# Editing a helical minibinder against a bacterial DUF2695 protein

The starting design was an 81-residue minibinder that laid two helices against a bacterial DUF2695 domain-containing protein.

Target sequence: MAKNNDKAHQRALKNAWKQQQQEAFEADLPMTRPLFQLLFDYLDREVDKKGCDHSLTLTKRLLAERGVENAEAVIAWLNDNGGYCDCEVLFNVEEKFE

Starting design: DIIIIVIIMFRIYKKFRKFVQKLLEIIRQFRKKNKKKKNKSGQQQSEQRRYERMMRQLRIIIRFLRRMRRMMRIIIKKILL

Co-folded model of the target and the binder:
């Protein structure tokens, strides 16, 4: 009785915490989710073809091609989320959108 | 059964993920050091070739881990449905 209510309460607290974390992540995004998906698909092709020079060369190219005005903010956000090179964007950053 | 397999896959994924993250950090520090040097000696060229080979292998590993992650998500969705 109290033990079952505690389990349901603990599950509700965990769900509320997860919701808060996701809402914070979405609010902090420097560009739209579709544009991030476009970036990841682009990097998936281009890193396979060209490799990674251990910088955000391909990422910056896509941001310029798509006319992203706040590219510096996007790059800073990527660095804060573990993306210091094109490989890390695919490995560390893409996972956060999944 | 299927749930146990997914748990094992996730633990393996986490271990390889930590390994790849450590390698990427080492490569980042290596690049910082070499950016300060304008002239490369024969020893520095050998180190650069070794790191380039490691990077090619790392790209293969990263693609494998991304596929493994995708597969785990598909399996989990089927279990939850």
């Amino acid at each position: 009785m109290a033990k079952n209510n505690d389990k349901a309460h603990q599950r509700a607290l965990k769900n509320a915490w997860k919701q808060q974390q996701q809402e914070a992540f979405e609010a902090d995004l420097p560009m739209t989710r579709p544009l991030f998906q476009l970036l990841f698909d682009y990097l998936d092709r281009e890193v396979d073809k060209k490799g990674c020079d251990h910088s955000l060369t391909l990422t910056k190219r896509l941001l310029a091609e798509r006319g992203v005005e706040n590219a510096e903010a996007v790059i800073a956000w990527l660095n804060d989320n573990g993306g210091y090179c094109d490989c890390e964007v695919l490995f560390n950053v893409e996972e956060k959108f999944e | 059964d299927i749930i146990i397999i997914v748990i094992i896959m996730f633990r393996i994924y986490k271990k390889f993920r930590k390994f790849v993250q450590k390698l990427l950090e080492i490569i980042r520090q290596f690049r910082k050091k070499n950016k300060k040097k304008k002239n490369k000696s024969g020893q520095q060229q050998s180190e650069q070739r070794r790191y380039e080979r490691m990077m090619r292998q790392l790209r293969i590993i990263i693609r494998f881990l991304r596929r493994m992650r995708r597969m785990m998500r598909i399996i989990i969705k089927k279990i939850l449905l």

All structures and effects on binding were computed by structure prediction rather than measured.

The binder's Val20, Ile62 and Leu65 gathered around the target's Phe91. Nearby, binder arginines formed salt bridges with acidic target residues: Arg17 and Arg28 from the first helix, and Arg63, Arg66, Arg69 and Arg73 from the second. The binder's Ile27, Arg31 and Met55 met His54 in a target loop.

Each step edited the working design, meaning the best binder so far, and edits were carried forward only if predicted binding improved.

## Step 1: Arg59Tyr/Leu65Val/Arg69Lys

Arg59Tyr/Leu65Val/Arg69Lys reduced predicted binding. Arg59 had lain against the target's Val47, Gly51 and Cys87, Leu65 had touched its Phe91, and Arg69 had paired with its Glu94, Glu95 and Glu98. Lysine keeps the charge but lacks arginine's broad hydrogen-bonding group. The variant could not be placed reliably, however, so the cause remained open.

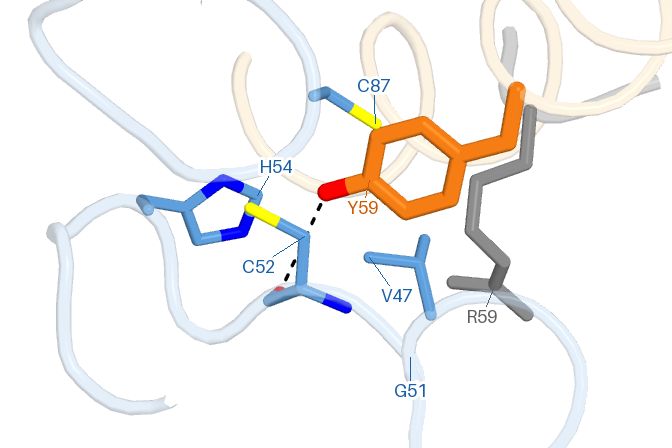
Arg59Tyr near target Val47, Gly51 and Cys87, with the old side chain gray, the new one orange and target residues blue. The close-ups each come from a single predicted structure, whose polar contacts are dashed; the text goes by what most predictions agree on, which may be fewer bonds.

## Step 2: Ile62His/Arg69Ala

Predicted affinity was lower with Ile62His/Arg69Ala, and no dependable binding position emerged. Histidine brought polarity where Ile62 had covered the target's Cys87 and Phe91, while alanine could form none of Arg69's salt bridges. Either edit could have been responsible.

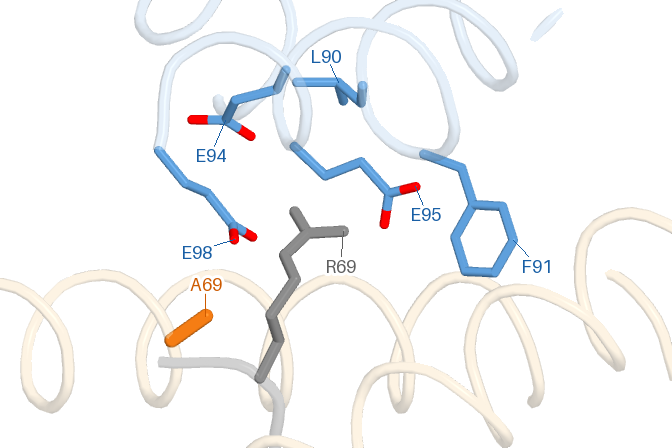
Arg69Ala beside target Glu94, Glu95 and Glu98.

## Step 3: Ile27Tyr/Ile62Tyr/Arg69Trp

Ile27Tyr/Ile62Tyr/Arg69Trp left predicted binding essentially unchanged and was not kept. Tyr27 still touched target His54, and Tyr62 stayed against target Phe91 while hydrogen bonding to the neighbouring Leu90 backbone. Trp69 found no lasting partner. The binder shifted, bringing its Tyr13 and Arg17 to target Glu98, which may have offset the loss of Arg69's salt bridges.

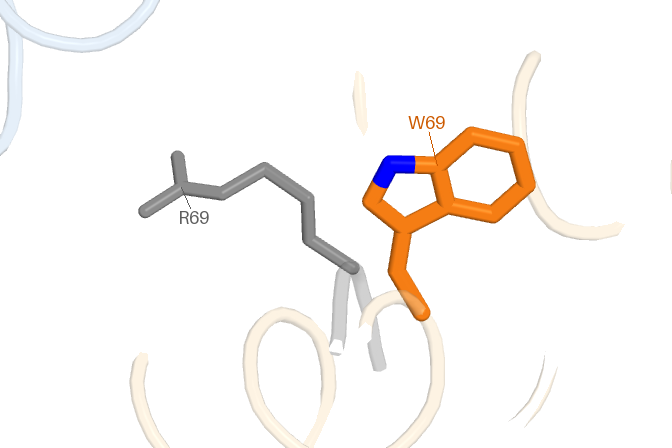
Arg69Trp, with the old binder laid onto the new pose and no target residue close enough to draw.

## Step 4: Arg17Tyr/Leu24Thr

With Arg17Tyr/Leu24Thr, predicted binding was weaker and the binder's placement uncertain. Arg17 had rested on the target's Phe91 and paired with its Glu95, while Leu24 had touched its Glu88. Losing the charge or shortening the nonpolar side chain may have loosened the first helix.

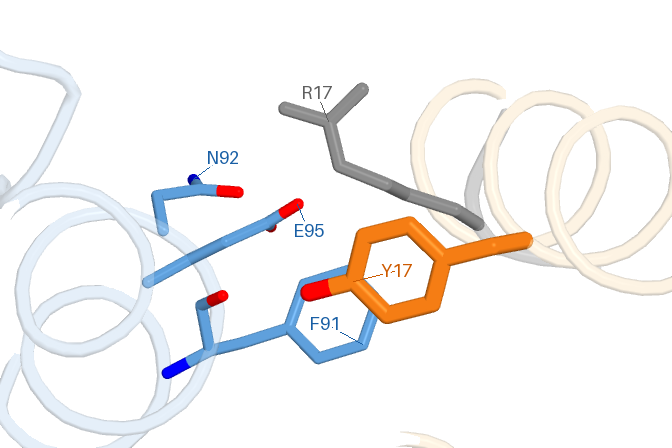
Arg17Tyr laid onto the earlier pose, near target Phe91, Asn92 and Glu95.

## Step 5: Tyr13Lys/Arg66Asn

Tyr13Lys/Arg66Asn lowered predicted affinity and gave no well-defined complex. Tyr13 had hydrogen bonded to target Glu95, and Arg66 had bridged target Asp44 and Glu94. A short, neutral asparagine probably could not span those acids, although its effect was not isolated.

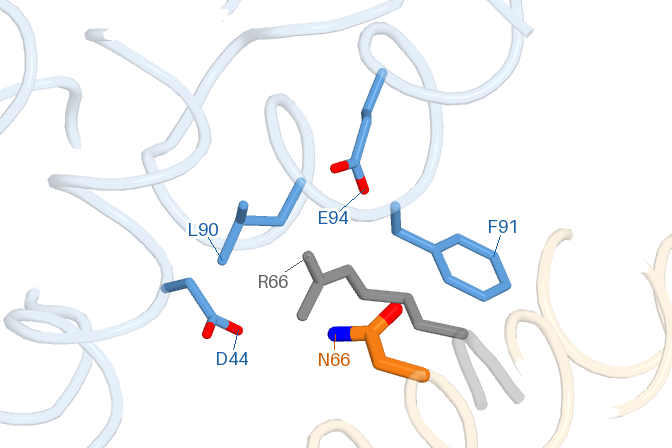
Arg66Asn laid onto the earlier pose, near target Asp44, Leu90 and Glu94.

## Step 6: Phe10Thr/Arg17Val/Arg73Asn

Predicted binding was reduced by Phe10Thr/Arg17Val/Arg73Asn, and the new contacts could not be trusted. Phe10 had made no regular contact, so the likelier cost was losing the salt bridges from Arg17 and Arg73 to target Glu95 and Glu98, respectively.

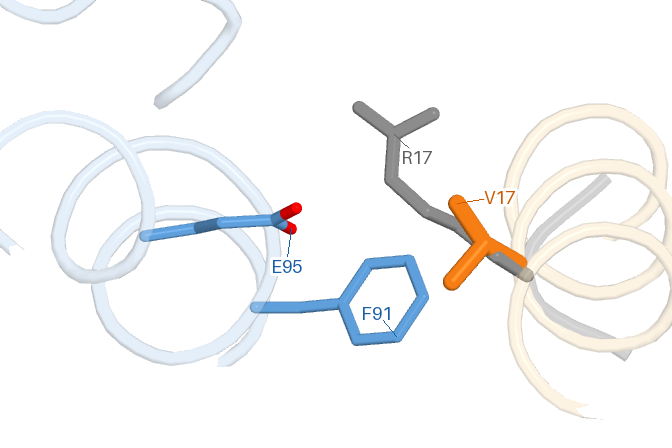
Arg17Val beside target Phe91 and Glu95.

## Step 7: Tyr13His/Arg31Gln

Tyr13His/Arg31Gln gave weaker predicted binding, with the arrangement of the chains in doubt. Tyr13 had reached target Glu95, and Arg31 had hydrogen bonded to the backbone of target Asp53 and His54. Both replacements can donate hydrogen bonds, but may have been too short.

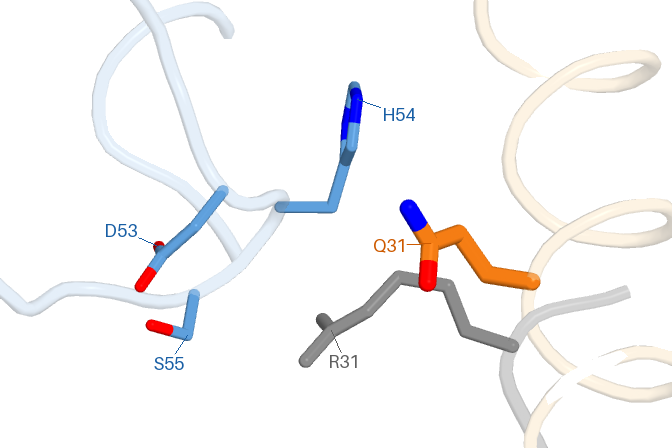
Arg31Gln beside target Asp53, His54 and Ser55.

## Step 8: Val20Leu/Arg59Leu/Arg63Gly

After Val20Leu/Arg59Leu/Arg63Gly, predicted affinity was lower and no clear binding mode appeared. The edits added bulk where Val20 had met target Phe91, removed the polar tip at position 59, and deleted the side chain that had paired with target Asp48. Glycine also tends to destabilize helices, so several causes were plausible.

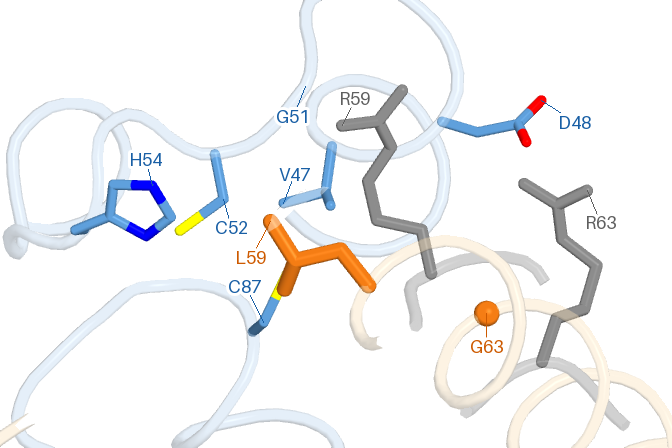
Arg59Leu/Arg63Gly near target Val47, Asp48, Gly51 and Cys87.

## Step 9: Leu24His/Arg69Tyr

Leu24His/Arg69Tyr weakened predicted binding, leaving the interface unresolved. Leu24 had leaned on target Glu88, and tyrosine could not reproduce Arg69's salt bridges. Lost charge may not have been the whole explanation, since step 3 had tolerated tryptophan there alongside other edits.

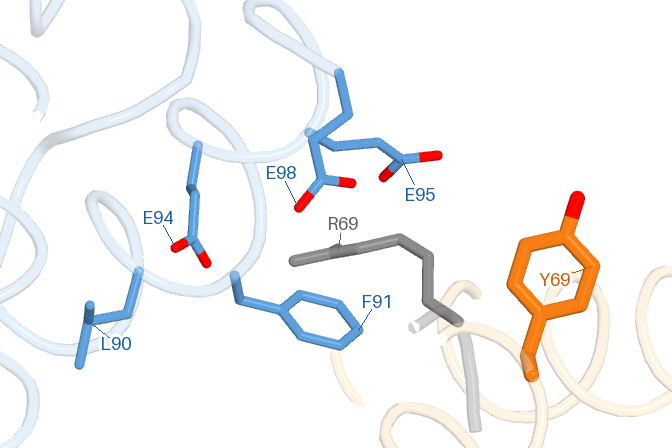
Arg69Tyr laid onto the earlier pose, near target Glu94, Glu95 and Glu98.

## Step 10: Arg17Glu/Arg63Glu/Leu65Tyr

Predicted affinity fell with Arg17Glu/Arg63Glu/Leu65Tyr, which produced no convincing complex. The arginines had paired with target Glu95 and Asp48, so glutamates probably turned attraction into repulsion. Tyr65 might also have crowded target Phe91.

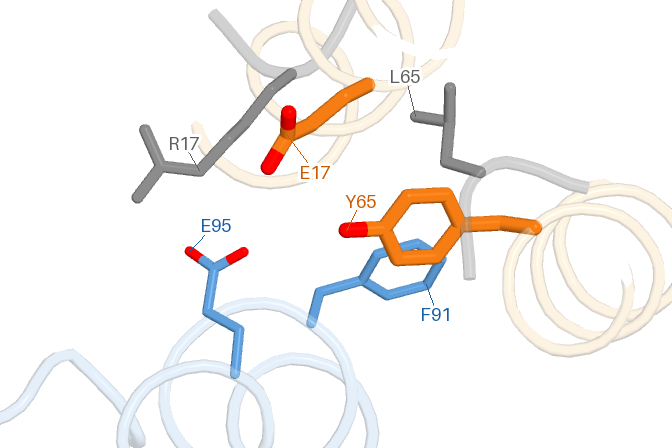
Arg17Glu/Leu65Tyr beside target Phe91 and Glu95.

## Step 11: Met55His/Ile79Leu

Met55His/Ile79Leu improved predicted binding, and both edits entered the working design. Met55 had simply rested against target His54. His55 kept that contact, added a hydrogen bond to it and also touched target Cys52. Position 79 had no persistent contact before or after, so the histidine, whose ring can both pack and hydrogen bond, was the likelier contributor.

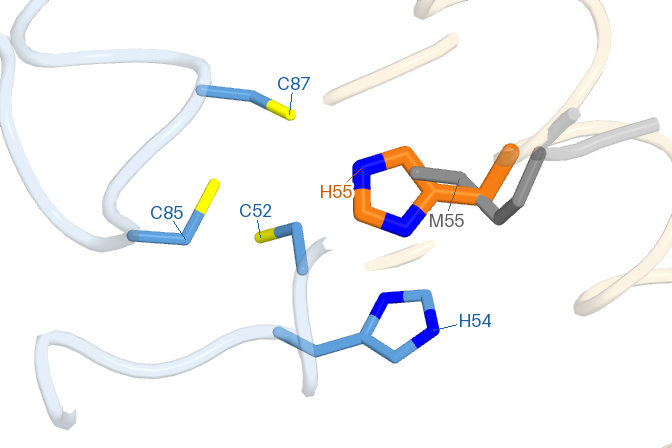
Met55His beside target Cys52, His54 and Cys87.

## Step 12: Ile3Ala/Arg59Gln/Arg70Tyr

With Ile3Ala/Arg59Gln/Arg70Tyr, predicted binding was much stronger, and all three edits were carried forward. In the working design, Arg59 had touched the target's Gly51 and Cys87. Gln59 also fitted against its Val47 and Cys52 and hydrogen bonded to the Cys52 backbone. Arg70 had only grazed target Glu94, whereas Tyr70 hydrogen bonded to both that residue and target Gln37. Position 3 stayed out of the interface.

A neutral amide plausibly suited the largely uncharged patch around position 59, while tyrosine's rigid ring may have held its hydroxyl near both partners. Their shares of the gain could not be separated.

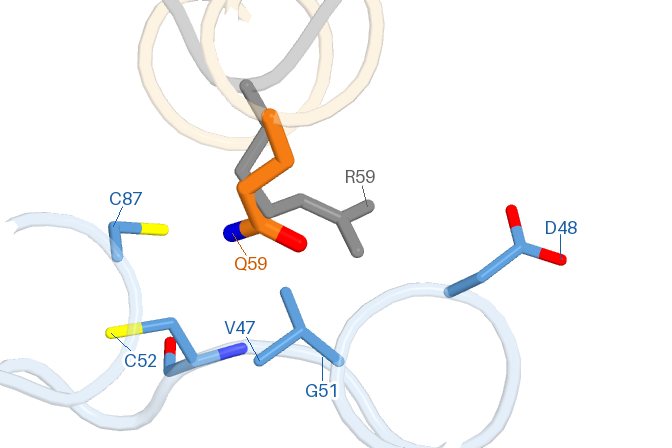
Arg59Gln among target Val47, Gly51, Cys52 and Cys87.

## Step 13: Arg17Lys/Arg63Ala/Arg73Asn

Arg17Lys/Arg63Ala/Arg73Asn reduced predicted binding. Lys17 preserved the salt bridge to the target's Glu95 but lost arginine's hydrogen bonds to its Asn92 and Phe91 backbone. Ala63 gave up Arg63's hold on target Asp44 and Asp48. A new hydrogen bond from Asn73 to target Glu98 apparently did not compensate.

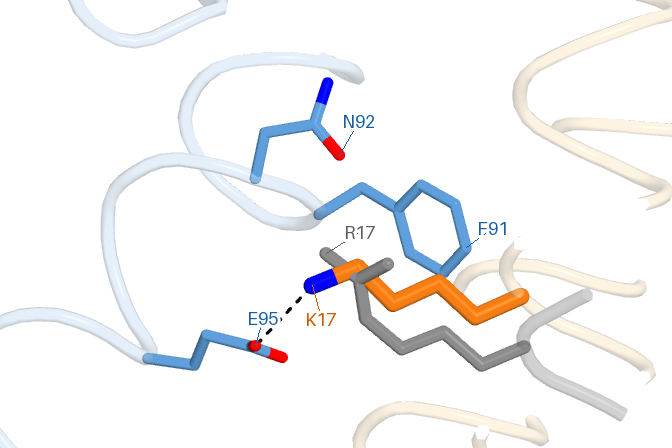
Arg17Lys beside target Phe91, Asn92 and Glu95.

## Step 14: Arg56Lys/Arg63Ala

Predicted affinity was far lower with Arg56Lys/Arg63Ala. Neither residue at position 56 engaged the target consistently, which pointed to the loss of Arg63's salt bridge and backbone hydrogen bond with target Asp44. The binder's Arg17 and Leu24 also lost contacts around target Phe91. The contacts did not explain why the drop exceeded that in step 13.

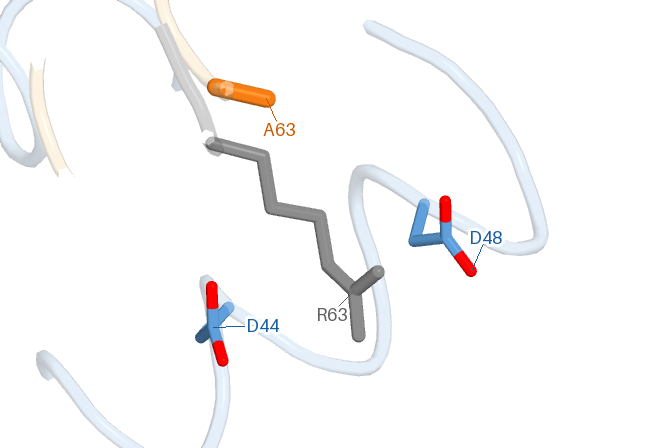
Arg63Ala beside target Asp44 and Asp48.

## Step 15: Tyr13Arg/Arg69Phe

Tyr13Arg/Arg69Phe made predicted binding much weaker. Arg13 did not take over tyrosine's hydrogen bond or packing with target Glu95, despite its complementary charge. Phe69 still touched target Glu98 but could not form salt bridges with it or with target Glu94. Positive charge seemed useful only where it reached a partner.

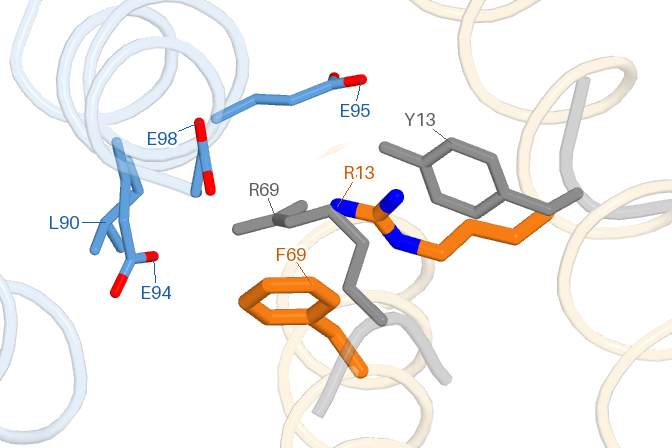
Tyr13Arg/Arg69Phe near target Glu94, Glu95 and Glu98.

## Step 16: Leu24Met/Gln29Glu

Predicted binding was about the same after Leu24Met/Gln29Glu, so the working design stood. Met24 kept leucine's contact with target Phe91 and reached target Glu88, while the binder's Ile62 lost touch with target Cys87. Position 29 remained outside the interface. One nonpolar side chain appeared to substitute adequately for another.

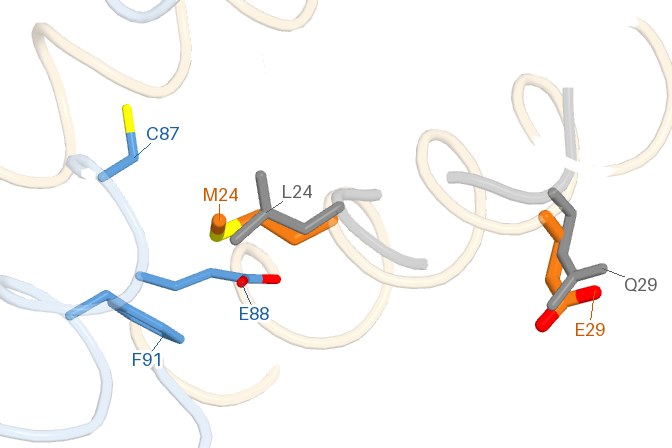
Leu24Met/Gln29Glu with target Cys87, Glu88 and Phe91.

## Step 17: Tyr13Phe/Arg69His

Tyr13Phe/Arg69His led to lower predicted affinity. Lacking the hydroxyl, Phe13 no longer held target Glu95, and His69 offered a hydrogen bond to target Glu98 in place of arginine's salt bridges. The binder's Tyr70 also lost its hydrogen bonds. As in step 15, positions 13 and 69 changed together, so neither could be blamed alone.

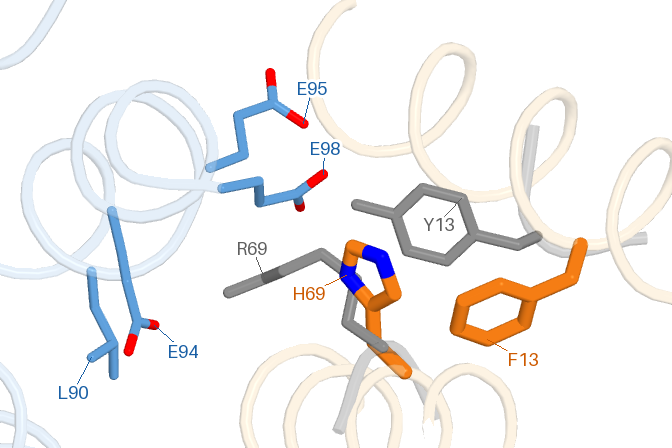
Tyr13Phe/Arg69His near target Glu94, Glu95 and Glu98.

## Step 18: His55Asn/Ile62Trp/Arg66Lys

His55Asn/Ile62Trp/Arg66Lys greatly reduced predicted binding, and the variant had no reliable placement. Asparagine removed the ring that had met target Cys52 and His54, and tryptophan may have been too large beside target Cys87 and Phe91. Lysine may also have failed to match Arg66's reach across target Asp41, Asp44 and Glu94.

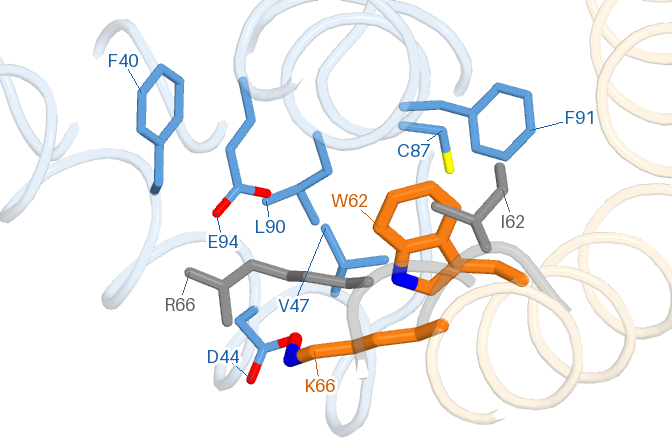
Ile62Trp/Arg66Lys near target Asp44, Cys87, Phe91 and Glu94.

## The final design: Ile3Ala/Met55His/Arg59Gln/Arg70Tyr/Ile79Leu

The best design came from step 12 and included the edits of step 11. Its interface was confidently modelled, and its predicted affinity was far higher than the starting design's.

Final sequence: DIAIIVIIMFRIYKKFRKFVQKLLEIIRQFRKKNKKKKNKSGQQQSEQRRYERMHRQLQIIIRFLRRMRYMMRIIIKKLLL

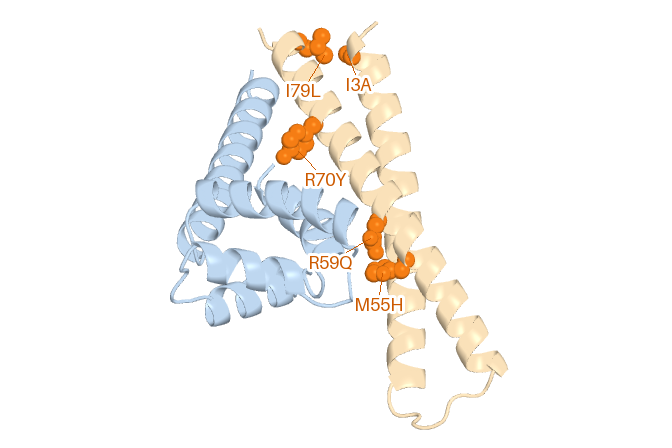
The final complex, with the target pale blue, the binder pale orange and side chains that differ from the start as orange spheres.

## What this target wants from a binder

The predictions favored nonpolar side chains around target Phe91, supplied by the binder's Val20, Leu24 and Ile62, with methionine tolerated at 24. Around this centre they favored arginines that reached the target's acids: Arg17 to Glu95, Arg63 to Asp44, Arg66 to Asp41, Asp44 and Glu94, and Arg69 to Glu94 and Glu98.

Elsewhere, they favored neutral hydrogen-bonding side chains. The binder's His55 and Gln59 fitted the target loop around Cys52, its Tyr70 linked target Gln37 and Glu94, and its Tyr13 held target Glu95.

The predictions disfavored variants that replaced Tyr13 or the arginines at 17, 63 and 66, even with lysine at 17 or 66. Losing Arg69 was tolerated only alongside other aromatic edits and a shifted pose. Because every step combined edits, these preferences for individual positions remain inferences.